Q: Which surface does this 71-residue minibinder cover on its target, a DUF5110 domain-containing protein from Bacteroidota?

Target: MMGPSILVAPVFTGQKERNVVLPNGDWFDFYTGEYVGNGETINIETALDRIPLFVKDGGIIPMLSTVNSDNKKDMESIEVRHYGNKENRYHLYNDDGESFDYDKGEFSLMELNVERKKNGKLDGKFKKYKNNKFNYHTISWRWMTNQ

Starting binder: SRYVRMADGQEFHLFVANGLHILEYAHGDRQLNVLLSPRVARRLARASPEDVLRFIDRVLEVVERARRARQ

Predicted starting complex, target first:
Amino acid sequence: MMGPSILVAPVFTGQKERNVVLPNGDWFDFYTGEYVGNGETINIETALDRIPLFVKDGGIIPMLSTVNSDNKKDMESIEVRHYGNKENRYHLYNDDGESFDYDKGEFSLMELNVERKKNGKLDGKFKKYKNNKFNYHTISWRWMTNQ
Amino acid sequence: SRYVRMADGQEFHLFVANGLHILEYAHGDRQLNVLLSPRVARRLARASPEDVLRFIDRVLEVVERARRARQ
């Protein structure tokens, strides 16, 4: 079943709690990586300082690890989060053009891939496709679910 | 945020979460989840649904071609 990998559950001013309807599939807390449910309604507290976010099993979310840069060397480092236990793929796309003329090879595409190894553990890989010009200082994985 | 569902069941969602520009696409078993630079995201936000779907098709074509070449 296909669907979004991130669920946003906004909380309005004055609410102490709210119900969140989780679609079918396993869902994890974006901030902690903890399992929250599958195809059920959960109640969450609104005391959190952040918007409640949930990630579907196998979700891959690239995070910029340095956004305030006085040093150009650290500006484009990525920490890639993975949630849950499923294998998955994710893509990064960039181009410098202002048009949709992709036939000129003026774009970069990278695949982030999570595969299960023979020992049963998940492994993360990066593959650069065609004319790849991504120049991240570091790319690392963060496994949000214990393995 | 921009959500579009086509009559044939193709759908895409272009949105921002935690400062990330994300395009999600689904049609049956065919899917693409992609992080976009802000520049590309702004361009797709202004594009017709047909142009966004063309972009998605081109990305998927590149991925599929690269997989065949590995075999």

A: It covers the edge of the target strand running from Y90 to Y93, pairing with it through its own fourth strand. The binder's helices lie over the target's D95–F100 loop and a patch around L109 and Y129. All structures and outcomes here are predictions, not measurements.

Q: How does changing the binder with Q31→L, V34→T and R70→V turn out?

A: It is predicted to be damaging, so the start remains the incumbent, the best design so far. Binder V34 rests against target H91, L92 and Y93, where a more polar threonine may fit less well. The variant cannot be placed reliably, however, so its contacts are unknown.

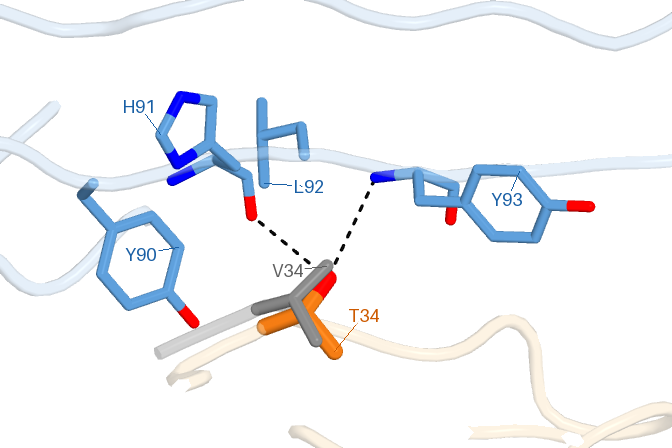
V34→T beside target Y90 to Y93, with the old side chain gray, the new one orange and target residues blue. These views use one predicted model apiece and draw its polar contacts as dashes; the discussion ignores those that don't recur across predictions.

Q: What about V34→W, R39→E and R70→G?

A: This design is inferior by the score, again with an uncertain binding position. Tryptophan might crowd the paired strands, glutamate might be repelled by target D96, which binder R39 touched, and glycine could loosen the second helix.

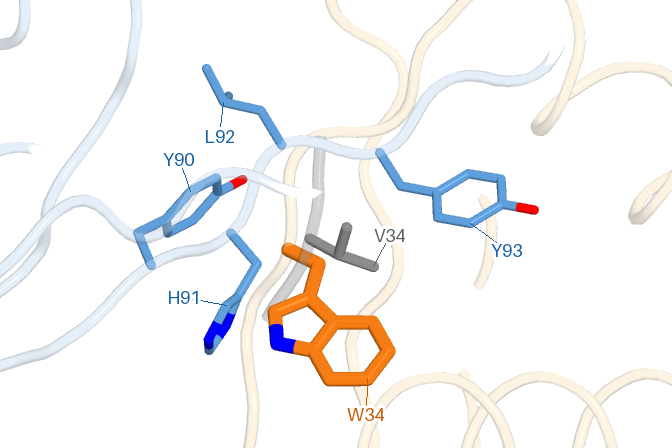
V34→W laid onto the earlier pose, near target Y90 to Y93.

Q: And G28→I with D51→M?

A: The pair is predicted to be damaging. The original residues only graze target M2 and F100, respectively, and no dependable pose emerges, so contacts do not explain the result.

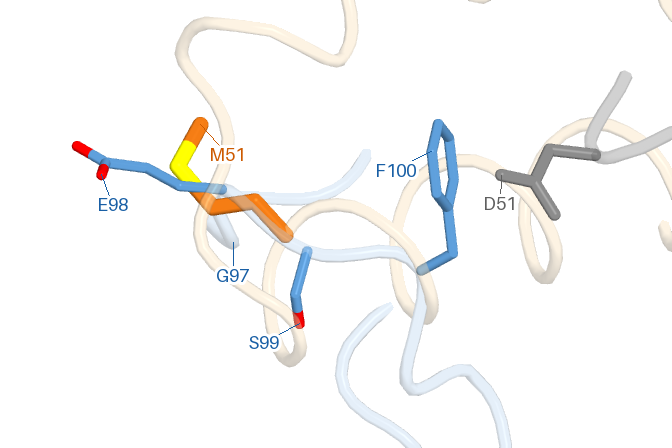
D51→M laid onto the earlier pose, near target G97 to F100.

Q: What comes of A17→V, A26→R and A66→E?

A: They are predicted to be advantageous, and this design becomes the incumbent. Binder V17 brushes target M2 and I61, position 26 loses its packing against M2, and E66 lies against target Y129 as alanine did. Elsewhere, binder H13 gains contact with target M2 and G3. No single change can be credited.

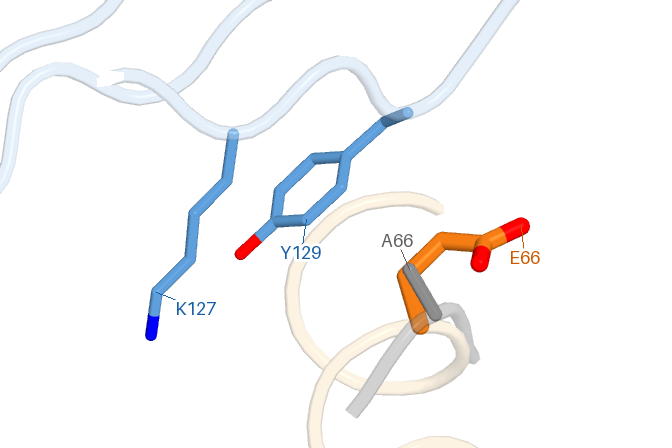
A66→E beside target K127 and Y129.

Q: How about N18→Q and L35→T?

A: The design is far superior by the score, and both changes carry forward. Binder T35, in the fourth strand, keeps the backbone hydrogen bonds to target H91 and Y93, gives up packing against P62 and hydrogen-bonds to Y90. Threonine suits strands, and its hydroxyl plausibly suits this tyrosine. Binder loop residue 18 also shifts from target M63 and L64 to F30, so either change may contribute.

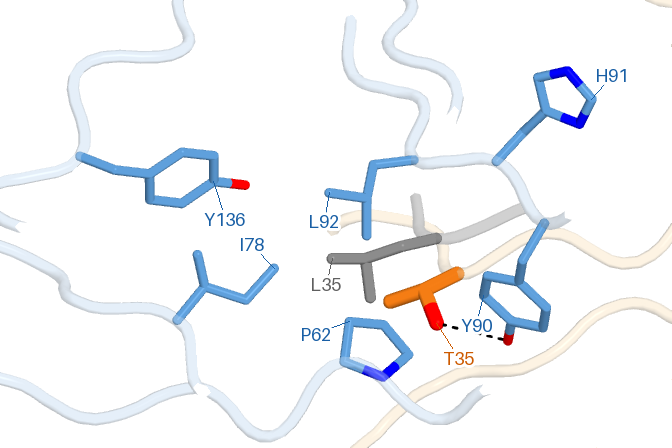
L35→T among target P62, Y90, H91 and L92.

Q: What do I22→R and D29→L do?

A: They are predicted to be damaging. In the binder's third strand, I22 only skims target I6 and Y90, whereas arginine packs against both and hydrogen-bonds to target S5, Y90 and the I60 backbone. Burying a charge may cost more than those bonds repay. Binder position 29 has no lasting contact either way.

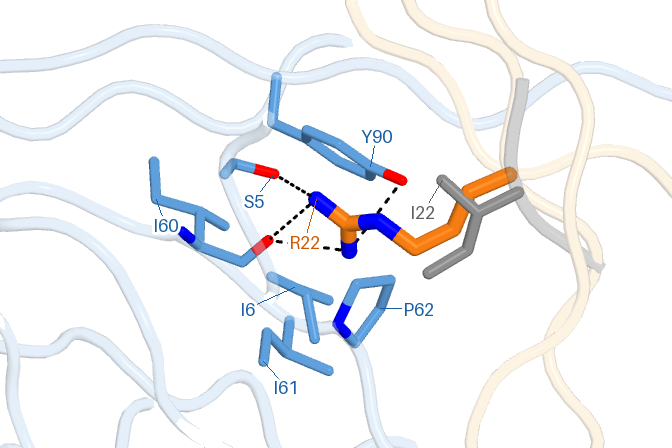
I22→R among target S5, I6, I60 and Y90.

Q: And I22→Q, D29→Y and L36→F?

A: That combination is far inferior by the score. Binder Q22 hydrogen-bonds to target Y90, Y29 finds no stable partner, and F36 stays against target Y93, but neighbouring binder S37 loses its backbone bond to Y93. The larger ring may disturb the pairing, or position 22 may disfavor polar groups.

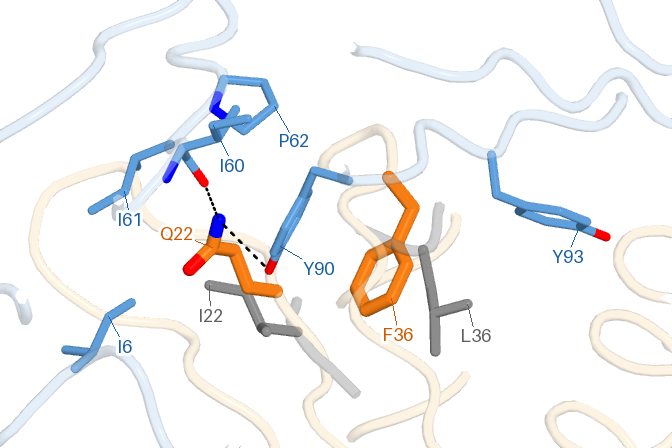
I22→Q and L36→F with target I6, Y90 and Y93.

Q: How do Q31→D and F55→V fare?

A: They are predicted to be tolerated, without displacing the incumbent. Binder residue 31 stays at the fringe, near target M2. In the second helix, valine still reaches target Y93 and F100, suggesting that a ring is unnecessary there.

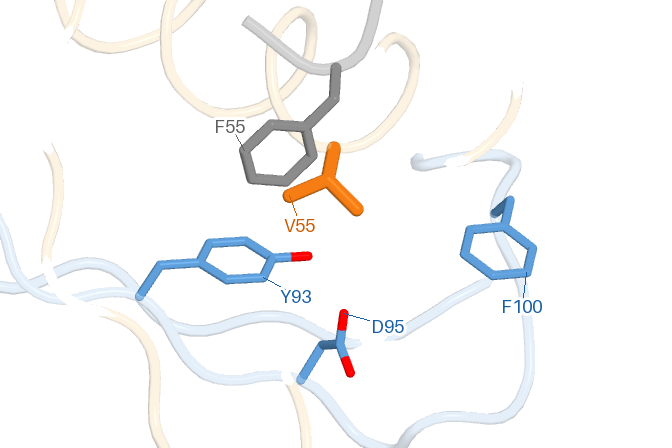
F55→V beside target Y93, D95 and F100.

Q: What about R30→T with F55→Y?

A: This is predicted to be severely damaging. Binder residue 30 makes no persistent contact, while Y55 keeps target Y93 but loses F100. Binder T35 also loses its backbone bond to target Y93, and L36 its packing there. The added hydroxyl may unsettle this nonpolar cluster, though the two changes are not separated.

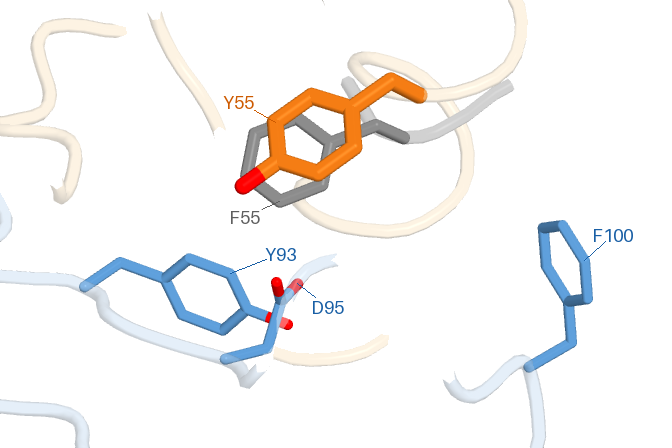
F55→Y beside target Y93, D95 and F100.

Q: And S37→P with E61→A?

A: The design is about level by the score, so the incumbent stays. Proline gives up serine's hydrogen bonds to target Y93 and N94 but packs against both. Binder R39 gains bonds to target N94 and D95, perhaps compensating, while binder position 61 has no regular partner.

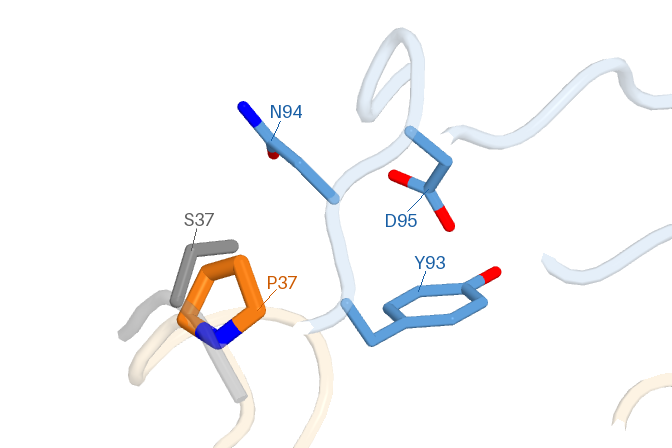
S37→P next to target Y93, N94 and D95.

Q: What happens with R39→K and E66→L?

A: They are predicted to be tolerated, but are not kept. Lysine loses arginine's hydrogen bond to the target D96 backbone, and leucine lies against target Y129 as glutamate did. Neither that bond nor the charge at binder position 66 seems essential.

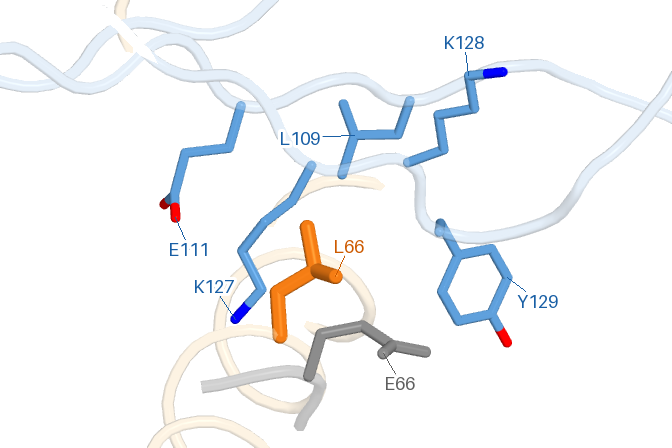
E66→L near target E111, K127 and Y129.

Q: How about N33→T and R43→K?

A: By the score, this design is markedly inferior. Binder T33 still touches target Y90 but loses the backbone bond to H91. In the first helix, K43 keeps the salt bridge to target D95, while its hydrogen bond moves from the backbone of target G97 to that of S99. Arginine's broad, flat tip may fit this loop better, although either change could be responsible.

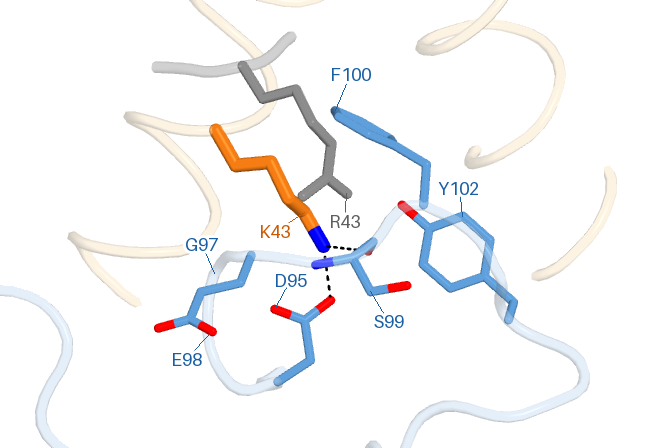
R43→K against target D95, G97, S99 and F100.

Q: What of V62→A and E66→Q?

A: The predicted effect is neutral, and the incumbent stands. Binder residue 62 trades target L109 for F107, while Q66 keeps target Y129, touches E111 and hydrogen-bonds to H91. This stretch of helix appears adaptable.

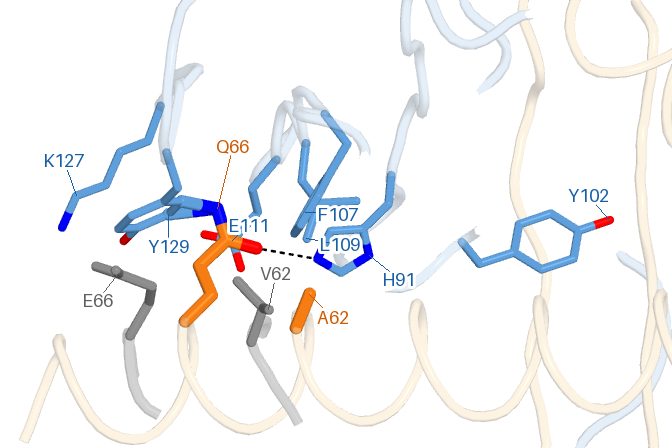
E66→Q and V62→A with target H91, F107, L109 and Y129.

Q: And L36→V, R39→N and R43→L?

A: Together they are predicted to be damaging. Binder V36 still meets target Y93, but N39 loses the bond to target D96, and L43 loses both the target D95 salt bridge and the G97 hydrogen bond. Removing both positive charges probably suits this acidic loop poorly.

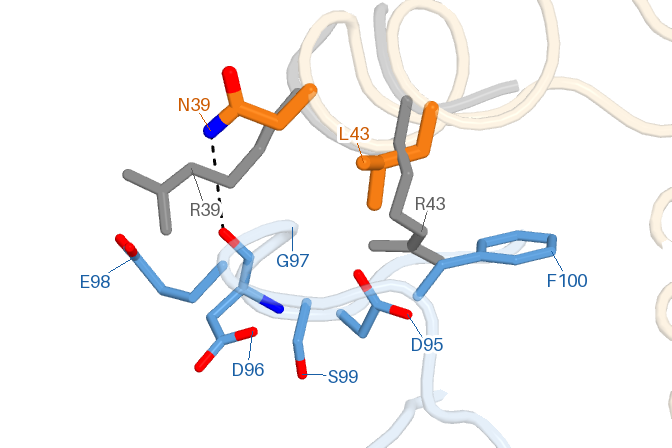
R43→L and R39→N along target D95 to F100.

Q: How do F55→L and E66→D compare with the incumbent?

A: They come out about even by the score and are not adopted. Leucine preserves nonpolar packing against target Y93, though not F100. Aspartate gains a salt bridge to target K127 and a hydrogen bond to Y129, possibly offset by repulsion from target E111.

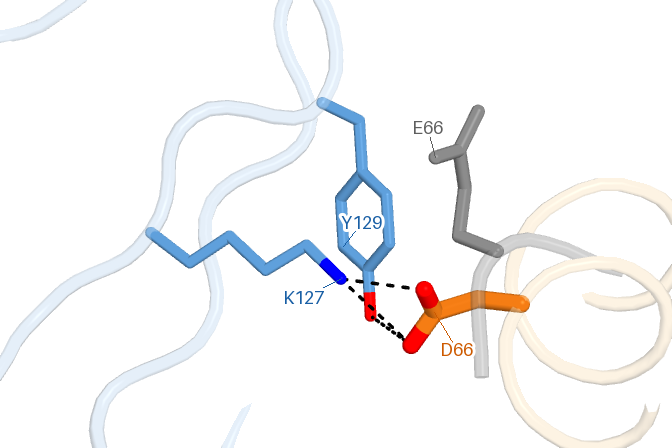
E66→D beside target K127 and Y129.

Q: What about N33→Q with R70→E?

A: This design is superior by the score and becomes the incumbent. Binder Q33 retains the packing against target Y90 and the backbone bond to H91. Binder R70 had a salt bridge to target E111 but sat near the like-charged K127, with which glutamate now pairs. Turning that repulsion into attraction is a plausible reason, though the change is not isolated.

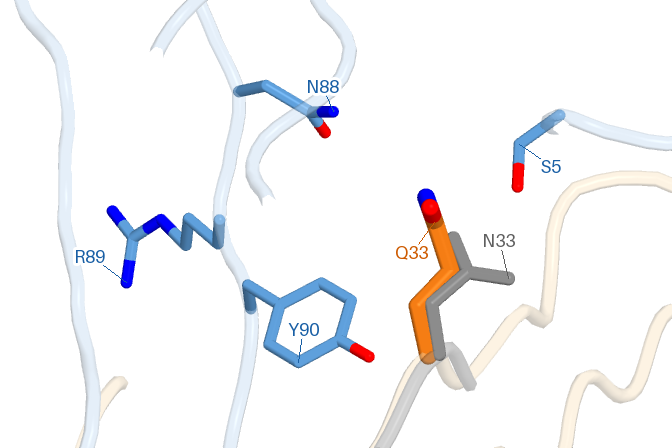
N33→Q near target S5, N88, R89 and Y90.

Q: And A47→Y, D51→F and F55→Y?

A: They are predicted to be strongly damaging. All three new rings touch target F100, while binder residue 55 loses target Y102 and binder R43 loses target S99. Crowding is possible, and tyrosine at 55 again accompanies a large setback, but the contacts do not settle the cause.

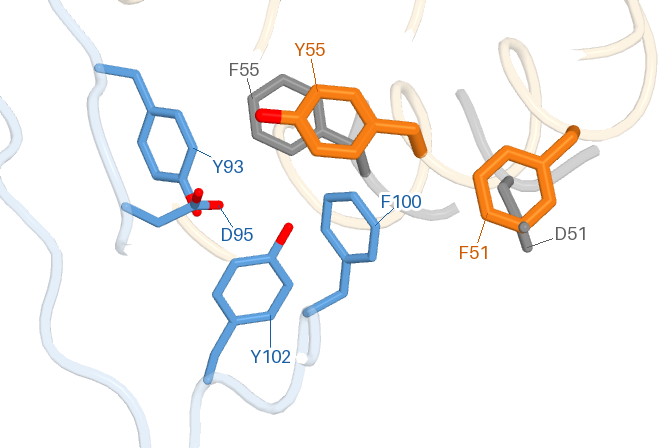
F55→Y and D51→F around target Y93, F100 and Y102.

Q: What follows from E24→K, Q33→N and R67→Y?

A: The result is inferior by the score. Binder K24 touches target P4 but loses glutamate's hydrogen bonds to S5. Binder N33 lacks the backbone bond to target H91, although asparagine made it earlier. Binder Y67 escapes repulsion from target R89 but forfeits the salt bridge to E111, and binder E70 loses its bridge to target K127. These polar losses may add up.

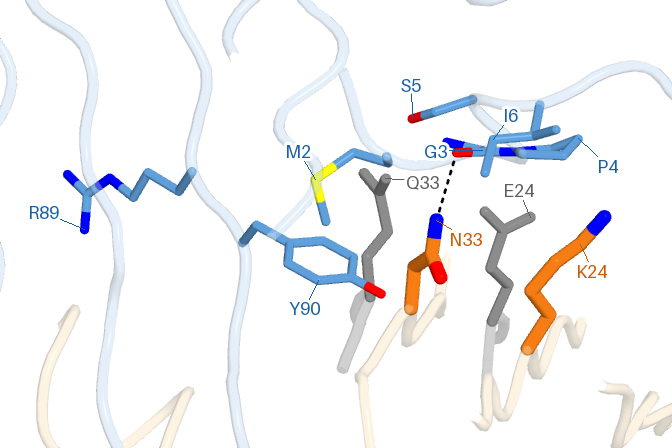
Q33→N and E24→K with target P4, S5 and Y90.

Q: How about S37→A and E70→D?

A: They are predicted to be tolerated, leaving the incumbent in place. Alanine loses the hydrogen bond to target N94 but keeps the backbone bond to Y93, and aspartate still pairs with target K127. The serine hydroxyl looks dispensable, and either acid seems to serve.

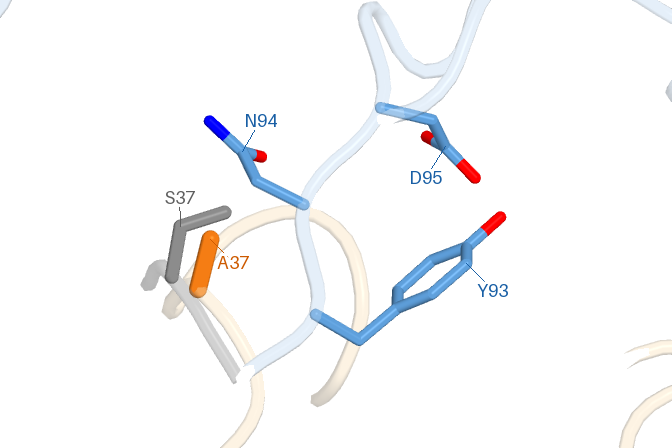
S37→A next to target Y93, N94 and D95.

Q: Which design is best overall?

A: The one carrying A17→V, N18→Q, A26→R, N33→Q, L35→T, A66→E and R70→E. It is far superior to the start by the score, and its interface is predicted with confidence.

Final binder: SRYVRMADGQEFHLFVVQGLHILEYRHGDRQLQVTLSPRVARRLARASPEDVLRFIDRVLEVVERERRAEQ

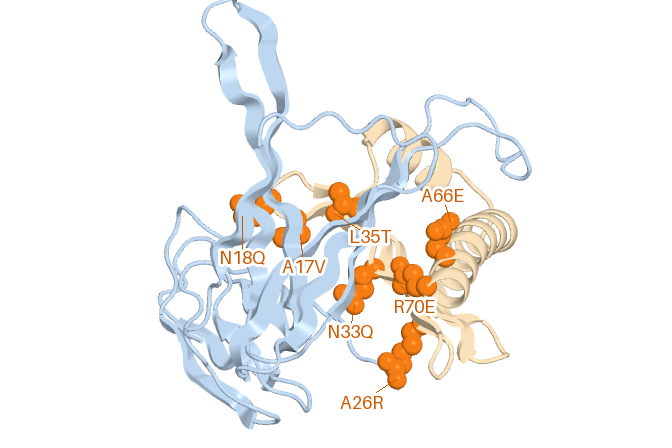
The whole final complex, with the target pale blue, the binder pale orange and side chains that differ from the start as orange spheres.

Q: What does this target want from a binder?

A: The predictions favor a strand at binder positions 33 to 37 whose backbone pairs with target H91 and Y93, with valine at 34, leucine at 36 and threonine at 35 bonding to target Y90. Around it, they favor binder Q18 against target F30, binder E24 bonding to target S5, arginine at 43 for the acidic loop, a nonpolar side chain at 55 against target Y93, and an acid at 70 facing target K127. Binder positions 37 and 66 accept varied side chains.

Because the changes come in groups, the cautions are inferences. The predictions argue against tyrosine at binder position 55, arginine or glutamine at 22, and replacing R43, even when the new side chain offers a hydrogen bond of its own.